# Nanobody mutations against a bacterial nucleotidyl transferase domain protein

The target was a bacterial polymerase nucleotidyl transferase domain-containing protein.

Target sequence: METPQDIERKLKAVKSYLQDEFGVEQIGYFGSFANGNYRDDSDLDVLVAFRRKIGWKFFDLKDYLESAIGRKVDLVTEGSLRKQWKQAILQQVKYV

Starting nanobody, numbered sequentially along the chain: EVQLVESGGGVVQPGGSLRLSCAASGFTFTIIRSYWYRQAAGIERELIASINKDGDAEYVDSVKGRFTISRDNSENTMYLQMNSLRAEDTGLYYCASLYRDNSPIPRLLRYWGQGTLVTVSS

All structures and binding outcomes here were predicted by computation, not measured.

## Trial 1: Glu58Leu/Pro106Leu

In the nanobody, Glu58 in CDR2 lay against target Trp56 and Phe59, and Pro106 in CDR3 made a backbone hydrogen bond to target Tyr64. The pair was predicted to strengthen binding, and this design became the running best.

Leu58 kept both aromatic partners, which probably suited it better than they had a carboxylate. Leu106 kept the hydrogen bond and added packing against target Tyr64 and Ala68, while Ile105 gained a backbone bond to that tyrosine. Either mutation could have been responsible.

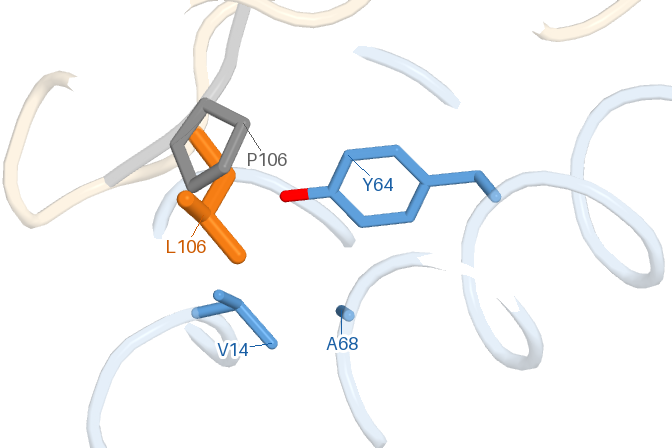
Pro106Leu, with the old side chain gray, the new one orange, and target Val14, Tyr64 and Ala68 blue. These views use one predicted model apiece and draw its polar contacts as dashes; the description keeps to bonds found in a majority of the models.

## Trial 2: Asp54Arg/Leu108Met

Asp54 in CDR2 sat near the like-charged target Glu66. Leu108 in CDR3 touched target Tyr17, Phe22 and Tyr64, with a backbone bond to the first. The modelled interaction got weaker.

Arg54 formed a salt bridge with target Glu66 but approached target Lys62, perhaps trading one repulsion for another. Met108 kept leucine's contacts and added target Glu21, so lost contacts did not explain the decline.

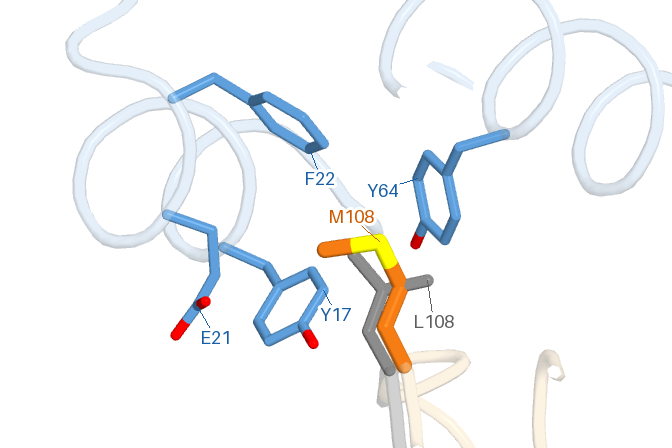
Leu108Met with target Tyr17, Glu21, Phe22 and Tyr64.

## Trial 3: Ser50Met/Asp54Arg

In CDR2, Ser50 had no lasting target contact, and Asp54 neighboured target Glu66. This variant was predicted to bind much more weakly.

Met50 reached target Trp56 and Phe59, and Arg54 again bridged to target Glu66 near Lys62. Nanobody Tyr35 lost its packing against target Asp60, suggesting that methionine had crowded its surroundings.

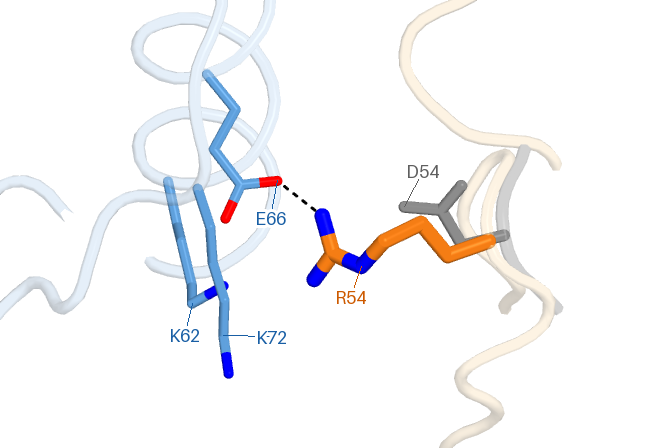
Asp54Arg with target Lys62, Glu66 and Lys72.

## Trial 4: Leu58Trp/Leu108Tyr

Both leucines faced aromatic residues: Leu58 met target Trp56 and Phe59, and Leu108 met target Tyr17, Phe22 and Tyr64. The mutations were predicted to weaken binding greatly. No reliable pose emerged, though the larger rings may simply have lacked room.

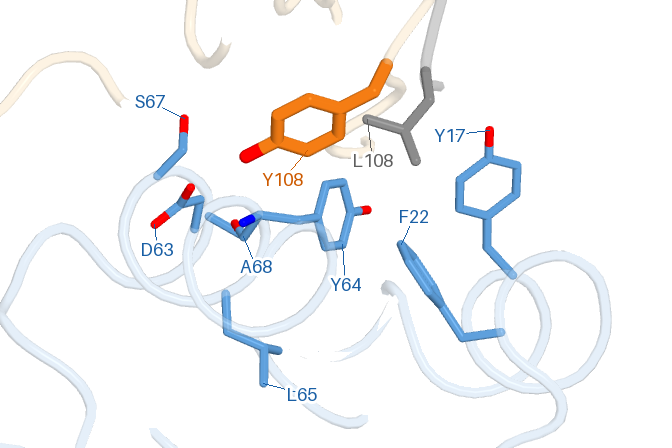
Leu108Tyr laid onto the earlier design's pose, with target Tyr17, Phe22, Asp63, Tyr64, Leu65, Ser67 and Ala68.

## Trial 5: Ile32Gln/Ile105Val

Ile32 in CDR1 rested against target Asp63 and Tyr64, and Ile105 in CDR3 had a backbone bond to that tyrosine. The modelled interaction got far weaker, and the nanobody could not be placed with confidence. A polar glutamine or a shorter valine may have loosened the packing.

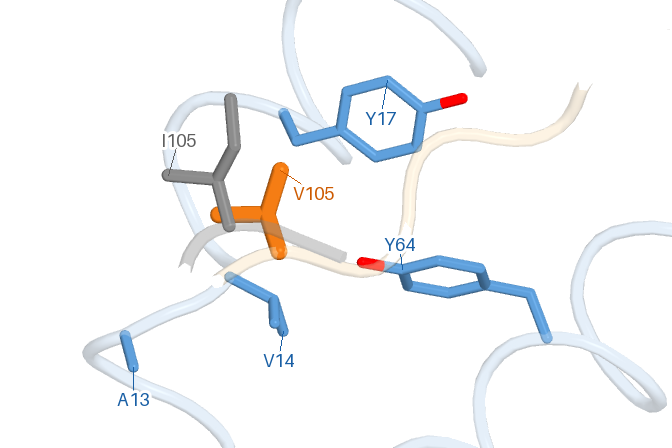
Ile105Val with target Ala13, Val14, Tyr17 and Tyr64.

## Trial 6: Thr30Arg/Leu58Tyr

Thr30 in CDR1 only grazed target Ser67, while Leu58 contacted target Trp56 and Phe59. The design was predicted to bind more weakly.

Arg30 found no stable partner, and Tyr58 kept only target Phe59. Nanobody Tyr35 and Tyr37 picked up target Trp56, but Leu106 lost target Tyr64 and Leu108 lost its packing against target Tyr17. These scattered changes suggested that the whole interface had shifted.

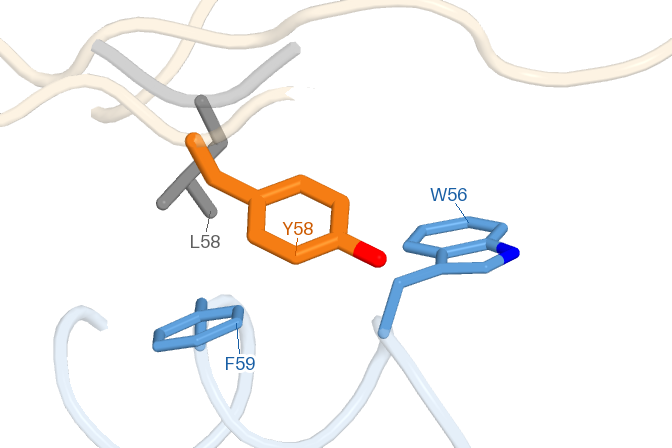
Leu58Tyr with target Trp56 and Phe59.

## Trial 7: Leu58Tyr/Arg100Ile

Leu58 lay on target Trp56 and Phe59, and Arg100 in CDR3 hydrogen-bonded to target Ser67. Changing both was predicted to weaken binding sharply. Without a dependable pose, the contacts offered no explanation.

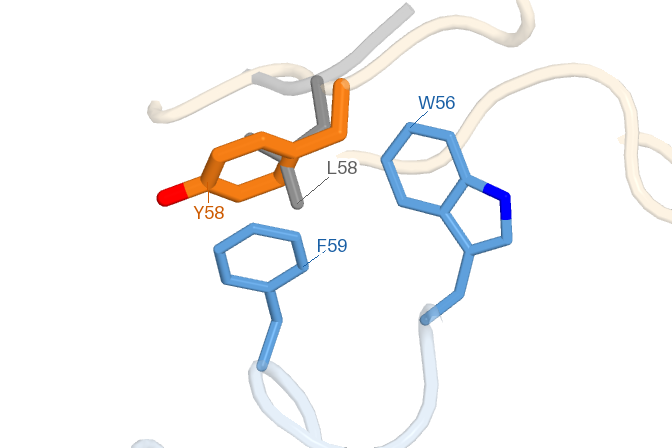
Leu58Tyr beside target Trp56 and Phe59.

## Trial 8: Ile32Pro/Leu106Pro

Ile32 touched target Asp63 and Tyr64, and Leu106 touched target Tyr64 and Ala68. With two prolines, the modelled interaction got much weaker and the pose became uncertain. The reversion at 106 presumably gave up leucine's packing, while Pro32, rigid and lacking a backbone NH, may have distorted CDR1.

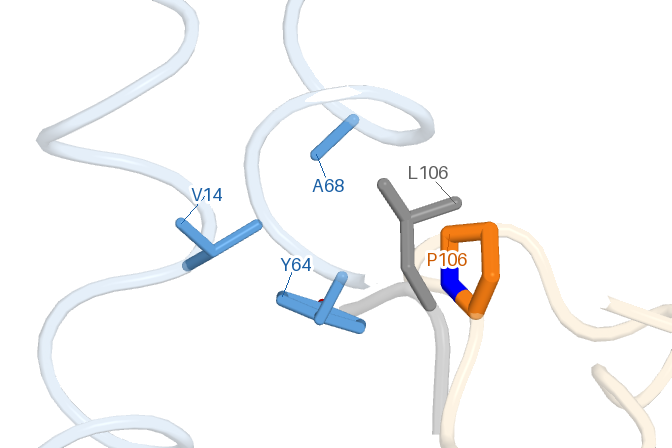
Leu106Pro with target Val14, Tyr64 and Ala68.

## Trial 9: Asp54Arg/Leu58Tyr

Asp54 sat near target Glu66, and Leu58 against target Trp56 and Phe59. This CDR2 pair was predicted to weaken binding.

Arg54 made its salt bridge to target Glu66, still near Lys62, and Tyr58 kept both aromatic contacts. Leu106, however, lost its backbone bond to target Tyr64, possibly because the bulkier CDR2 altered how CDR3 sat.

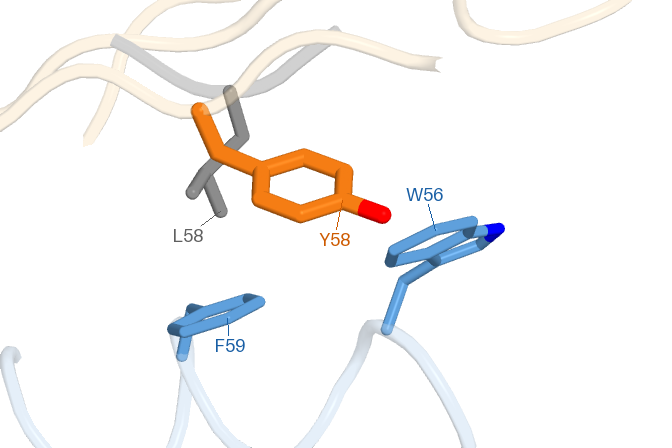
Leu58Tyr shown with target Trp56 and Phe59.

## Trial 10: Tyr59Phe/Leu106Thr

Nanobody Tyr59 in CDR2 brushed target Trp56, while Leu106 lay against target Tyr64 and Ala68. The variant was predicted to bind far more weakly and had no trustworthy pose. Small, polar threonine may have replaced leucine poorly, although the missing tyrosine hydroxyl could also have mattered.

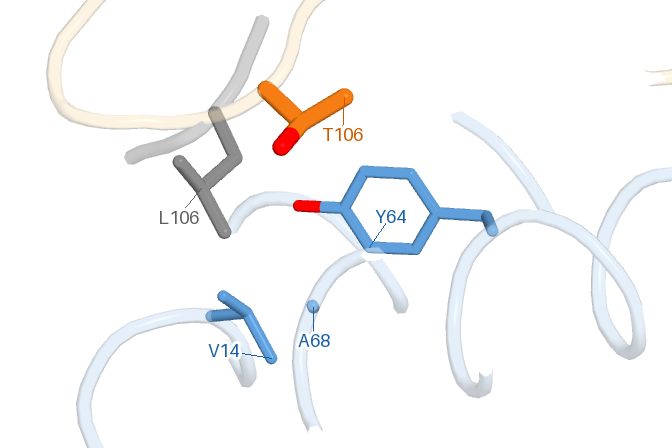
Leu106Thr with target Val14, Tyr64 and Ala68.

## Trial 11: Tyr35His/Leu58Ile

Tyr35 in CDR1 both leaned on and hydrogen-bonded to target Asp60, and Leu58 met target Trp56 and Phe59. The modelled interaction got much weaker, leaving the placement unresolved. Histidine may have been too short for that bond, or β-branched isoleucine may have fitted the rings badly.

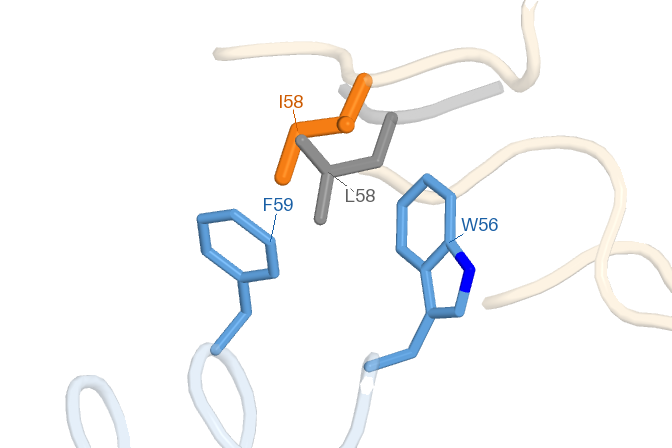
Leu58Ile with target Trp56 and Phe59.

## Trial 12: Ile32Thr/Asn52His

Ile32 contacted target Asp63 and Tyr64, and Asn52 in CDR2 hydrogen-bonded to the same aspartate. Together the mutations were predicted to weaken binding greatly. No reliable complex was modelled, but disturbing two partners of target Asp63 at once was a plausible cause.

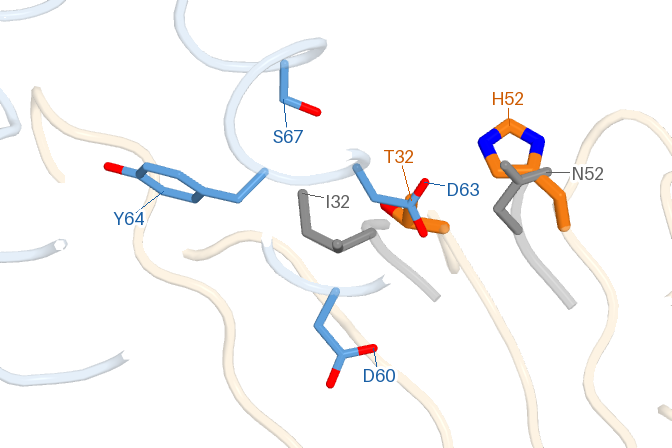
Ile32Thr/Asn52His with target Asp60, Asp63, Tyr64 and Ser67.

## Trial 13: Tyr59Val/Leu106Val

Nanobody Tyr59 made only glancing contact with target Trp56, whereas Leu106 engaged target Tyr64 and Ala68. The double valine design was predicted to bind much more weakly, with no settled pose. The smaller side chains may have lacked reach at 106 or given the fold less support at 59.

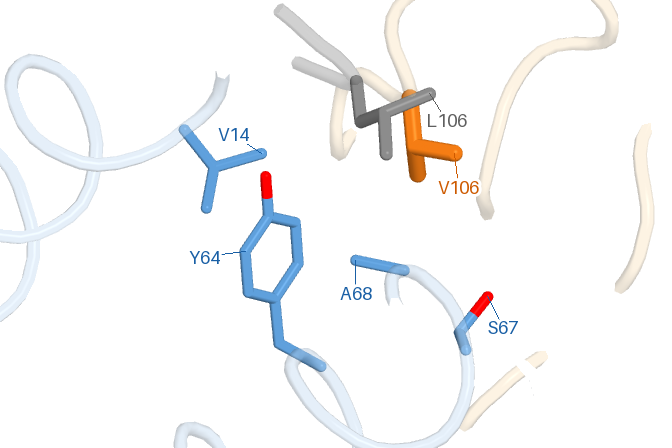
Leu106Val with target Val14, Tyr64, Ser67 and Ala68.

## Trial 14: Asp54Arg/Arg100Leu

Asp54 still faced target Glu66, and Arg100 hydrogen-bonded to target Ser67. This design was predicted to bind more tightly and became the running best.

Arg54 bridged to target Glu66 despite nearby target Lys62 and Lys72. Leu100 settled against target Tyr64, and nanobody Lys53 took over the bond to target Ser67. Ile105 gained target Val14 and Leu108 gained target Glu21, while Leu106 released target Tyr64 and Ala68.

Asp54Arg had appeared in three losing pairs, so its salt bridge alone seemed insufficient. The gain may have come from Leu100's nonpolar packing or from the combination.

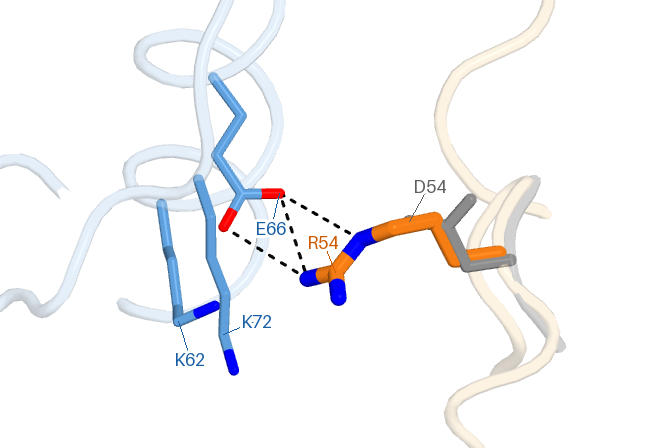
Asp54Arg beside target Lys62, Glu66 and Lys72.

## Trial 15: Leu58Tyr/Leu100Ser

In the new running best, Leu58 touched target Trp56 and Phe59, and Leu100 touched target Tyr64. The modelled interaction got weaker.

Tyr58 kept both partners, but Ser100 held none. Lys53 also lost its bond to target Ser67, and Leu108 lost target Glu21. Serine was probably too small and polar to cover the target's tyrosine, though Tyr58 may have contributed.

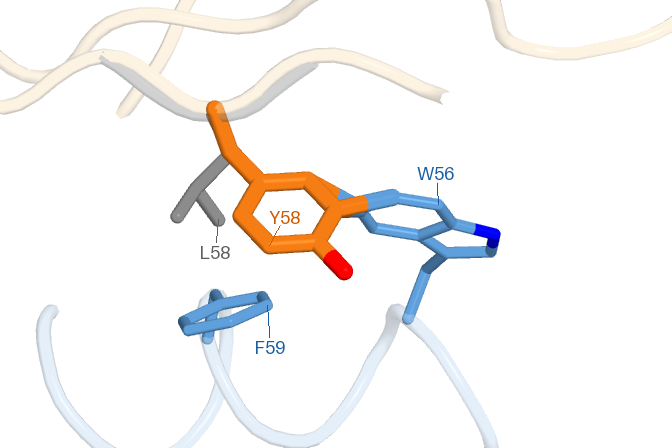
Leu58Tyr with target Trp56 and Phe59.

## Trial 16: Leu58Tyr/Ile105Leu

Leu58 contacted target Trp56 and Phe59. Ile105 lay against target Val14 and Tyr17, with a backbone bond to target Tyr64. The pair was predicted to weaken binding greatly.

Tyr58 retained only target Phe59, and Leu105 merely skimmed target Tyr64. Leu106 regained target Tyr64 and Ala68, but Lys53 lost target Ser67 and Leu108 lost target Glu21. Isoleucine's branching may have been important for seating CDR3.

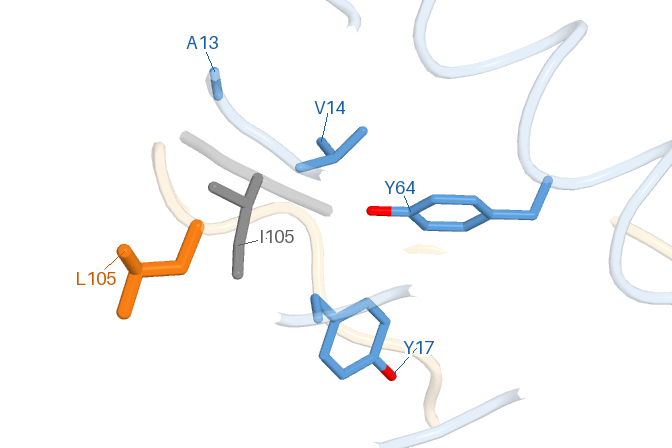
Ile105Leu with target Ala13, Val14, Tyr17 and Tyr64.

## Asp54Arg/Glu58Leu/Arg100Leu/Pro106Leu

The overall best came from trial 14 and carried these four mutations. It was predicted to bind far more tightly than the start, with moderate confidence in its modelled interface.

Final sequence: EVQLVESGGGVVQPGGSLRLSCAASGFTFTIIRSYWYRQAAGIERELIASINKRGDALYVDSVKGRFTISRDNSENTMYLQMNSLRAEDTGLYYCASLYLDNSPILRLLRYWGQGTLVTVSS

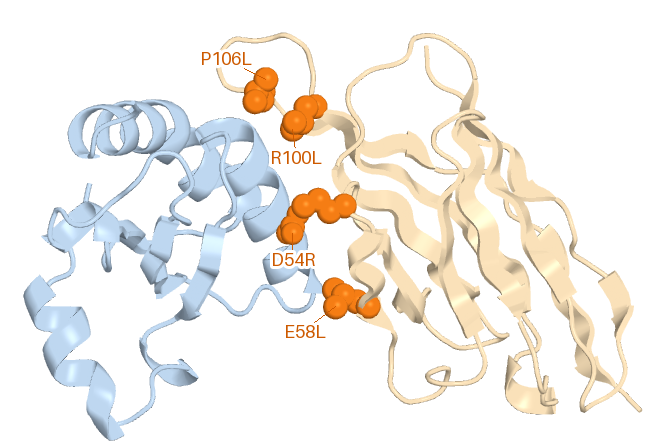
The whole final complex, with the target pale blue, the nanobody pale orange and the side chains that differ from the start as orange spheres.

## What the predictions favored

Mutations always came in pairs, so preferences at single positions remained inferences. The predictions favored medium-sized aliphatic side chains against the target's aromatic surfaces: Leu58 on target Trp56 and Phe59, Leu100 on target Tyr64, Ile105 on target Val14 and Tyr17, and Leu108 among target Tyr17, Phe22 and Tyr64. Framework Leu47 and Val60 also covered target Trp56.

Along the target's acidic helix, the favored design offered hydrogen-bond donors and positive charges. Tyr35 and Arg110 met target Asp60, while Arg33 and Asn52 met target Asp63 with Ile32 packed alongside. Arg54 paired with target Glu66, but was favored only when introduced with Leu100.

The predictions argued against pairs that put aromatic rings at nanobody positions 58 or 108, methionine at 50 or 108, polar residues or proline at 32, histidine at 35 or 52, or smaller side chains at 106. Even swaps between leucine and isoleucine at 58 and 105 accompanied large predicted losses, suggesting that shape mattered as well as hydrophobicity.